A tyrosine flanked by two threonines, at the start of a helix, is the landmark of this site on the protein export cytoplasm protein SecA ATPase RNA helicase from Desulfosporosinus metallidurans. The sequence used may be just one domain of that protein, and the binder is a 71-residue minibinder.

Target: MIAAEINTIRHQAGKILLAGAIEIGRPLKEAKDLLPYGEWGKWLKESVSYSQRTAERLMQFCEEYGTKLLASPDSDGNPNSSPVTNLTYTQALILLGIPEEEREEFIAEHDVETMTKLELQQAVKDRDQAIREKKDLQKDLNLKSSELTQLTTQNKSPEQTFLPLMMWTRYLMNSCTKDC

Starting design: MKGLLSLLSNLSKELALEALMELLSDDEGYDDEDYNQMIDWGPNYFSEEELKEVFEENGYGDRYEAWKRSR

The two are predicted to dock like this:
């Protein structure tokens, strides 16, 4: 009862913070574009009292989330349907590790809105590892495909390479069909 | 950092404390200037106990105490 009320307030506060970060990040980006190269750091300190680190973070939020989070309802009155509209500041920060074009799928797949910070961090780590493993398997597949092509065009004796190649090919076929 | 803290000043105290908690959860951390701005800003809107608790819950209790000693 009290825990549910606190968690609701916490989530609301996190959403407000993210929206504010994006709203500040937009004019910071505009100012940076207008300033001569090299004047940015001085302007930040003297004019608006932001550290470089904080300004870059706010601009990053605007760049990565601003189009979708600040989008108006469409002309039919439909609400902004982007799943990023329900993110807290912390969730948005963690999801920066995922490319923008892949975030909505990730959010839908994992139901990010209900995840803790630690659960979300782990899910992003798991995704990164899965992508690395897939990339390595694709490299191995490409190497074996080239080897097979070379053997068929060179008419090499199958006996010299047959056993390793047969085991190698059978392994790849079994693994590929399972992960797709 | 001042503009973002000014935003929090417009919220209810309860929401502002939770937003500060959210801000402090950034694992990359902040520059000393940012933390000092948070700690200088905080007493205008929160009790010392509330502000101390927020920093301690996010692992910044030592930084809060160091700032107090430097005053």
């Amino acid at each position: 009862m009290i825990a549910a009320e606190i968690n609701t307030i916490r989530h609301q506060a996190g959403k407000i913070l993210l929206a504010g970060a994006i709203e500040i990040g937009r004019p910071l980006k505009e100012a940076k574009d207008l300033l001569p190269y090299g004047e940015w750091g001085k302007w930040l300190k003297e004019s608006v009292s932001y550290s470089q680190r904080t300004a870059e973070r706010l601009m990053q939020f605007c760049e990565e989330y601003g189009t979708k989070l600040l989008a108006s309802p469409d002309s039919d009155g439909n609400p902004n349907s982007s799943p990023v509209t329900n993110l807290t500041y912390t969730q948005a920060l963690i999801l920066l590790g995922i490319p923008e074009e892949e975030r909505e799928e990730f959010i839908a797949e994992h139901d990010v809105e209900t995840m803790t910070k630690l659960e979300l961090q782990q899910a992003v780590k798991d995704r990164d590892q899965a992508i690395r493993e897939k990339k390595d398997l694709q490299k191995d597949l490409n190497l074996k495909s080239s080897e097979l092509t070379q053997l068929t065009t060179q008419n090499k004796s199958p006996e010299q390479t047959f056993l390793p190649l047969m085991m190698w090919t059978r392994y790849l076929m079994n693994s590929c069909t399972k992960d797709c | 950092m001042k503009g973002l803290l000014s935003l929090l000043s417009n919220l209810s105290k309860e929401l502002a404390l939770e937003a500060l908690m959210e801000l402090l959860s950034d694992d990359e951390g902040y520059d000393d200037e940012d933390y000092n701005q948070m700690i200088d800003w905080g007493p205008n809107y929160f009790s010392e106990e509330e502000l101390k608790e927020v920093f301690e819950e996010n692992g910044y209790g030592d930084r809060y105490e160091a700032w107090k000693r430097s005053r």

Every structure and outcome here comes from computation, and none from experiment. Each round mutates the template, meaning the best design so far.

## Round 1: L4V and E14V

L4, in the binder's first helix, rests against target I24 and L58 and makes a backbone hydrogen bond to Y50. E14, in the second helix, lies against target I9. The pair ranks far worse, with no reliable placement on the target. Valine has a shorter reach and suits helices poorly, but either mutation could be responsible.

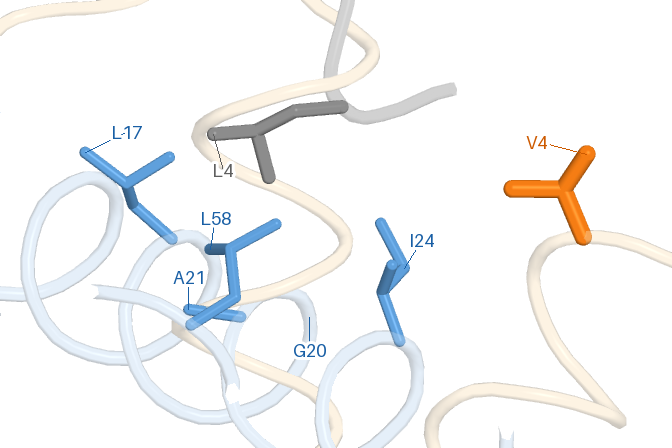
L4V laid onto the earlier pose near target L17, I24 and L58, with the old side chain gray, the new one orange and target residues blue. Only one of the repeated predictions is pictured each time, with dashes for its possible hydrogen bonds; the description keeps to bonds found in a majority of the models.

## Round 2: G3P

Binder G3 hydrogen-bonds through its backbone to target Y50. Proline here is predicted to be strongly deleterious. The complex becomes uncertain, perhaps because a rigid ring crowds a spot where the backbone approaches the target closely.

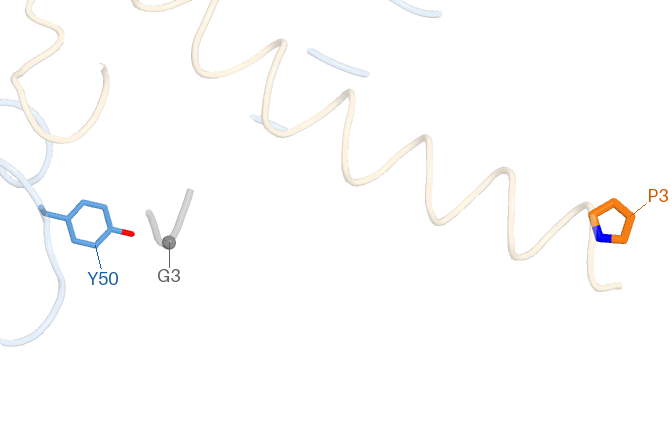
G3P laid onto the earlier pose beside target Y50.

## Round 3: L15M

L15, in the binder's second helix, sits against target Q12 and A13. The modelled interface deteriorates sharply, and no dependable pose emerges. Methionine is also hydrophobic, so leucine's branched shape may matter as much as its greasiness.

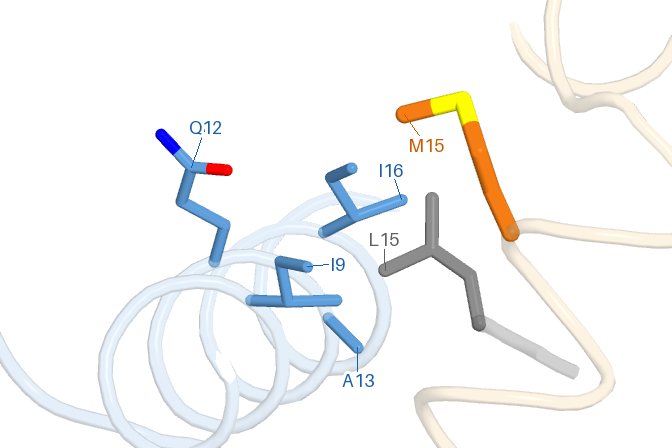
L15M with target I9, Q12, A13 and I16.

## Round 4: Y30H and R63K

Binder loop residue Y30 leans on target R53, while R63, in the fifth helix, has no steady target contact. Together the mutations are predicted to be beneficial, and both enter the template.

H30 makes a backbone hydrogen bond to R53, and K63 has no lasting contact either. Binder L7, S25 and D26 gain contacts with target I24, T90 and Y89, respectively. Binder D27, E28 and G29 lose polar links to Q121, R57 and R53. The loop may be settling differently, though neither mutation is tested alone.

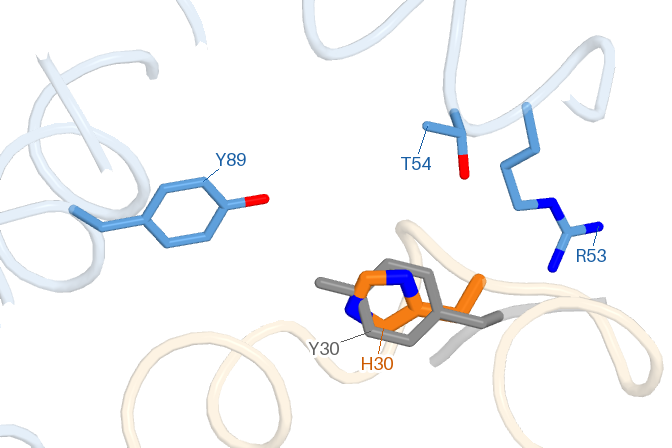
Y30H with target R53, T54 and Y89.

## Round 5: A19S

A19, in the binder's second helix, only grazes target A13 and L17. Serine ranks far worse and leaves the binder's position unresolved. A hydroxyl may be costly beside these nonpolar residues, and serine also favors a helix less than alanine does.

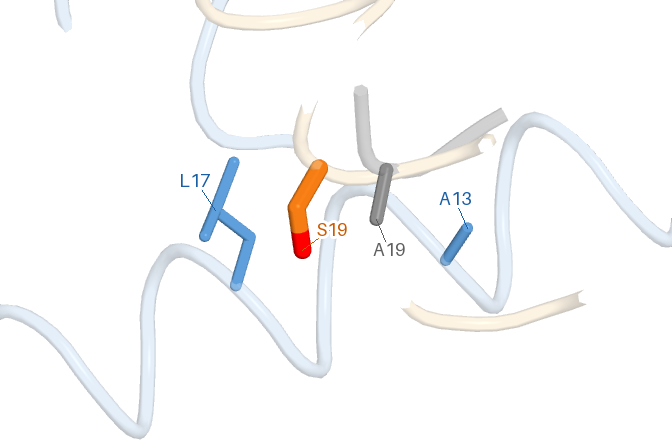
A19S laid onto the earlier pose near target A13 and L17.

## Round 6: E22F

Binder E22 lies against target G14 and hydrogen-bonds to T88, T90 and the backbone of Y89 and T90. The mutation is predicted to be very harmful, yielding no trustworthy complex. A phenyl ring cannot replace those hydrogen bonds and may be too bulky for the space.

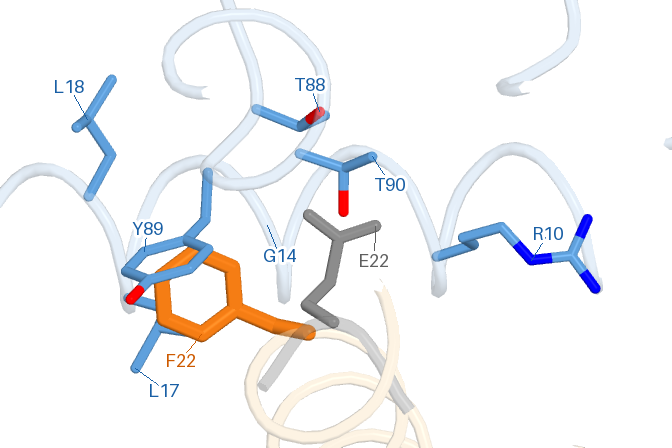
E22F laid onto the earlier pose near target G14, T88, Y89 and T90.

## Round 7: E14P

Binder E14 touches target I9. Proline is predicted to be neutral, so the template keeps glutamate. P14 only brushes I9, suggesting that this contact contributes little. The position is near the start of its helix, where proline is more easily accommodated.

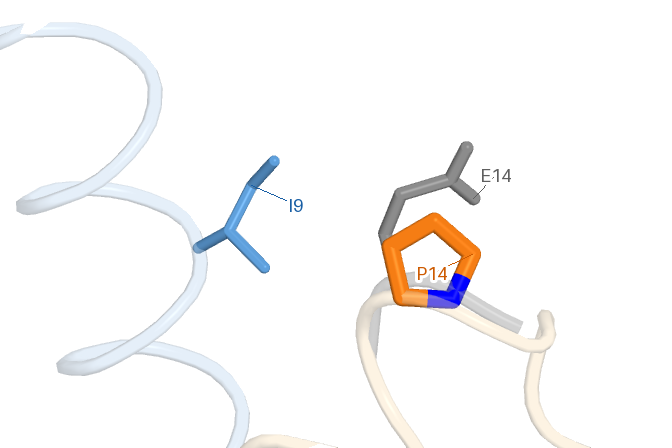
E14P beside target I9.

## Round 8: G3F

In this template, binder G3 makes only glancing contact with target I24 and Y50. Phenylalanine is far inferior by the score. It reaches V48 and Y50, but the hydrogen bonds from binder M1 to target S49 and binder S25 to target K117 disappear. As with proline, added bulk may disturb how the binder sits.

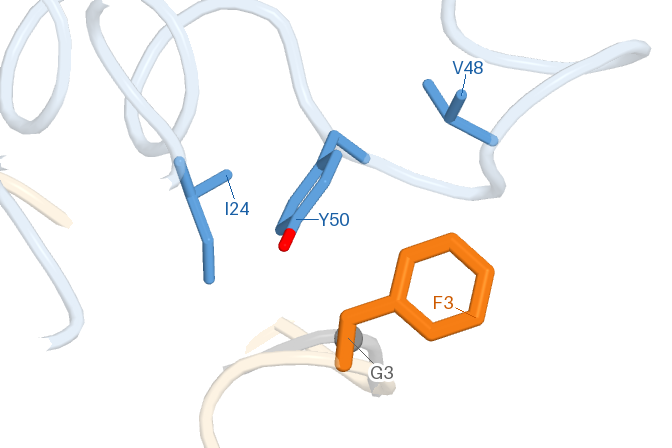
G3F with target I24, V48 and Y50.

## Round 9: E22Q

Binder E22 still touches target G14 and hydrogen-bonds with the stretch from T88 to T90. With glutamine the modelled interface improves, and Q22 is carried forward.

Q22 hydrogen-bonds to the backbone of target R10, G14 and Y89 and nestles against T88 and Y89. An amide donates as well as accepts hydrogen bonds, which plausibly lets it link backbone groups that neither glutamate nor phenylalanine can. Binder L15, E18 and A19 gain contacts with target I16, A13 and L17. Meanwhile, binder M1 and L4 lose their hydrogen bonds to S49 and Y50, and L7 leaves I24.

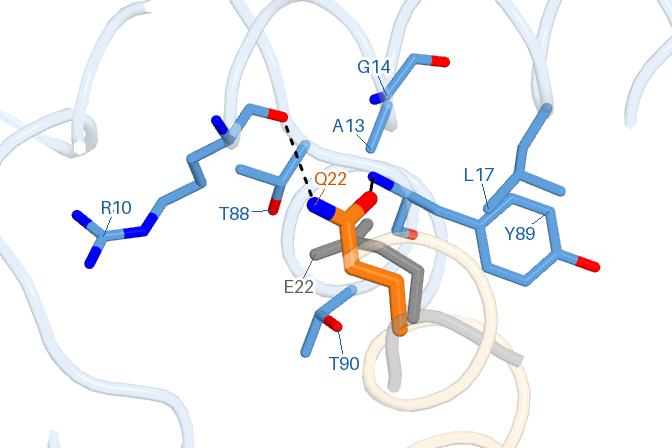
E22Q with target R10, G14, T88, Y89 and T90.

## Round 10: G3P

Proline is tried again on the new template, where binder G3 lightly skims target I24 and Y50. It ranks far worse, once more without a settled pose. Glycine has no steady hydrogen bond to lose this time, so its small size or flexibility is the likelier explanation.

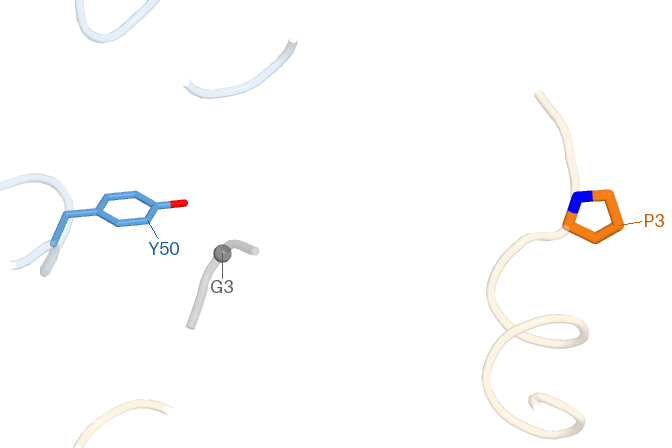
G3P laid onto the earlier pose next to target Y50.

## Round 11: L4F

Binder L4 now contacts target G20 and I24. Phenylalanine is predicted to be helpful and joins the template.

F4 spreads across target L17, G20, A21, I24 and L58, and the backbone hydrogen bond to Y50 returns, although binder L11 loses its contact with I16. The small G20 and A21 probably leave a hydrophobic hollow that a ring fills more fully than leucine.

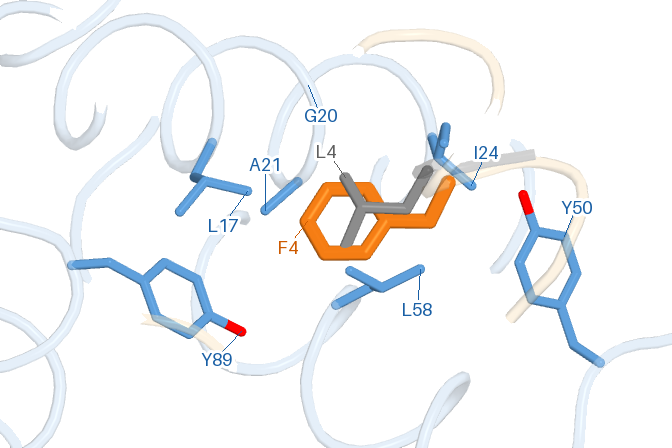
L4F with target L17, G20, A21, I24, Y50 and L58.

## Round 12: S25L

S25, in the binder's second helix, touches and hydrogen-bonds to target T90, while its backbone bonds to K117. Leucine is predicted to be highly deleterious, and the binder cannot be placed with confidence. Losing the hydroxyl and adding bulk probably both count against it beside T90.

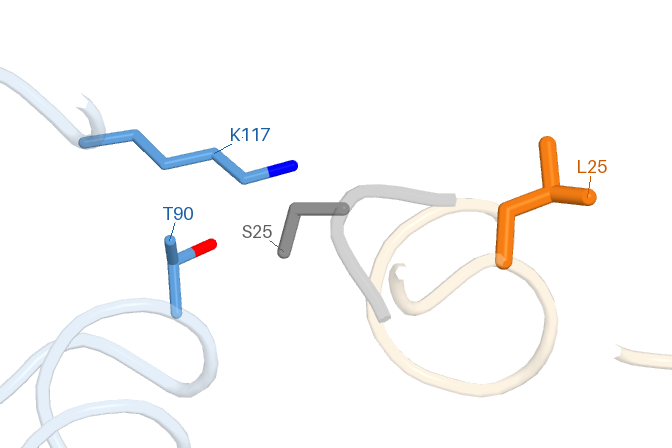
S25L laid onto the earlier pose near target T90 and K117.

## Round 13: L11M and D26F

Both positions are in binder loops. L11 scarcely reaches target I16, whereas D26 forms a salt bridge with R57 and lies against L93. The modelled interface deteriorates severely, leaving no credible pose. Removal of the salt bridge is a plausible cause, but the methionine's effect cannot be separated from it.

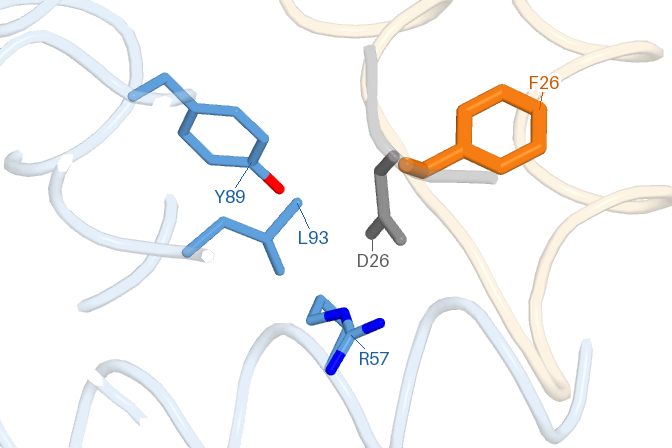
D26F laid onto the earlier pose near target R57, Y89 and L93.

## Round 14: L15E

Binder L15 now covers target I9, Q12, A13 and I16. Glutamate ranks far worse, and the predicted arrangement is unreliable. A charge likely suits this mostly nonpolar patch poorly, although the methionine result suggests that shape matters too.

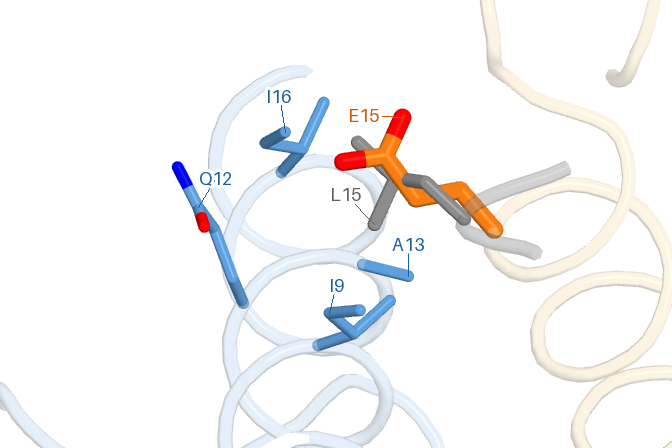
L15E among target I9, Q12, A13 and I16.

## Round 15: F4L and L15P

Binder F4 occupies the hollow around target G20 and A21, and L15 covers the patch from I9 to I16. The combination is markedly inferior by the score.

L4 keeps L17, A21 and I24 but lacks the contacts with G20, L58 and Y50, while P15 retains only I9. Binder Q22 trades its hydrogen bond to target R10 for one to T90, and binder A19 leaves L17. Both hydrophobic anchors shrink, and proline may distort its helix, so each mutation could contribute.

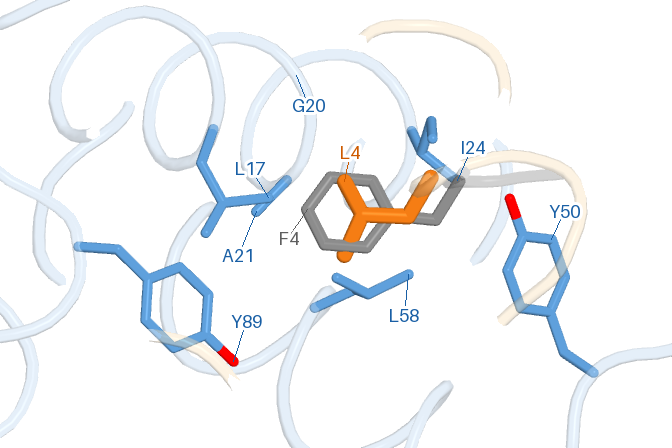
F4L with target L17, G20, A21, I24, Y50 and L58.

## Round 16: E14R and H30L

Binder E14 lies against target I9, and H30 makes its backbone hydrogen bond to R53. These mutations are predicted to be very harmful together, giving no well-defined complex. Arginine brings positive charge toward the helix bearing target R10, and leucine might reshape the binder's loop. The contacts do not settle which matters.

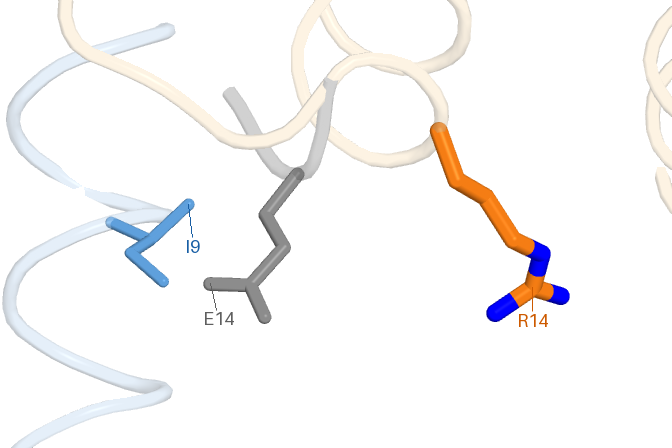
E14R laid onto the earlier pose beside target I9.

## Round 17: D27P

Binder loop residue D27 forms a salt bridge with target K117. Proline ranks worse. P27 rests against L93 instead, while binder L7, D31 and E33 gain contacts with target I24, R53 and S51. These gains apparently fail to offset the lost charge pair or the stiffer loop.

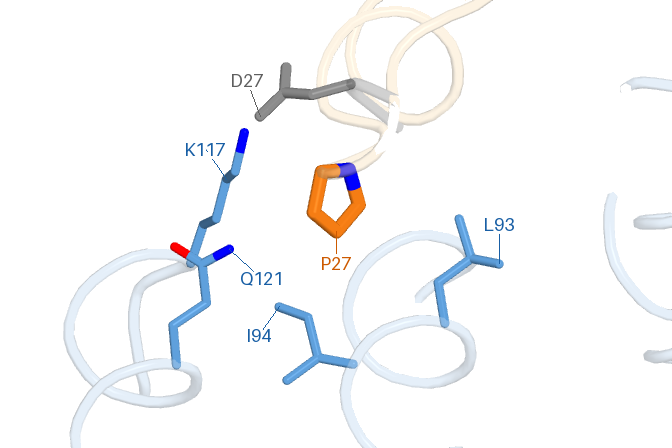
D27P with target L93, I94, K117 and Q121.

## Round 18: L8I and L15S

L8, in the binder's first helix, touches target L17, and L15 spans I9, Q12, A13 and I16. The modelled interface deteriorates greatly, and no convincing pose remains. Serine's inability to cover that patch would fit the other L15 results, but isoleucine may share the blame.

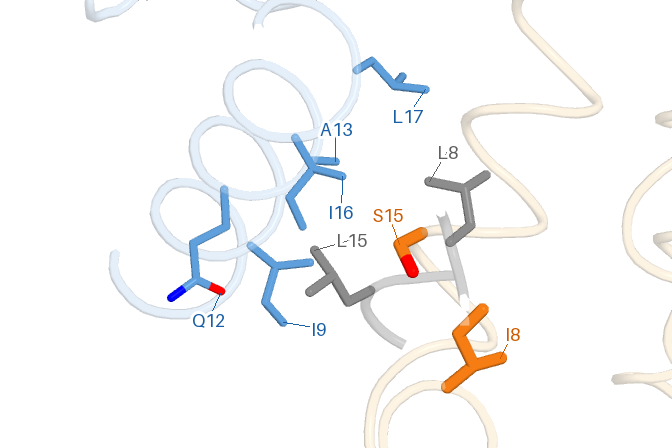
L15S and L8I laid onto the earlier pose near target I9, Q12, A13, I16 and L17.

The best design overall is the round 11 template, carrying L4F, E22Q, Y30H and R63K. It ranks far better than the start, and its interface is predicted with confidence.

Final design: MKGFLSLLSNLSKELALEALMQLLSDDEGHDDEDYNQMIDWGPNYFSEEELKEVFEENGYGDKYEAWKRSR

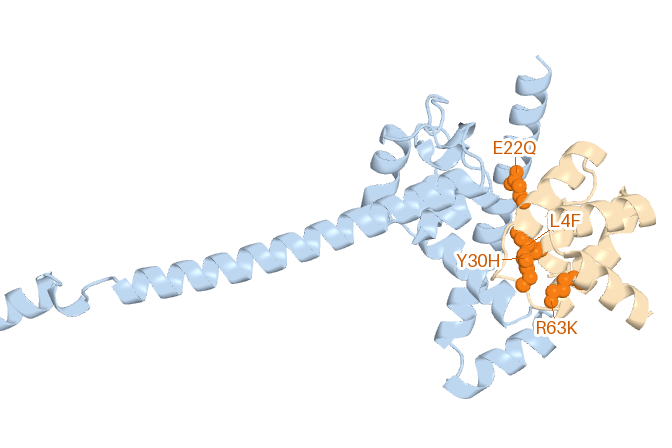
The whole final complex, with the target pale blue, the binder pale orange and side chains that differ from the start as orange spheres.

The predictions favor hydrophobic coverage of the target helix running from I9 to I24. Binder position 4 does best with an aromatic ring over G20 and A21, and position 15 with leucine against I9, Q12, A13 and I16. Binder L7, L8, A19 and L23 complete that face. Around target Y89, the preference is for fitted polar groups: glutamine at 22 to reach the target's backbone and serine at 25 to meet T90.

The modelled interface also pairs binder E18, D26 and D27 with target R10, R57 and K117, though only D27 is tested alone. Binder H30 bonds to R53, with its benefit known only alongside K63, and binder D34 bonds to S51 and T54. Position 14 tolerates proline without gain. The predictions argue against bulk or rigidity at 3, a hydroxyl at 19, large hydrophobic side chains at 22 or 25, proline at 27, and replacing L15, even with methionine.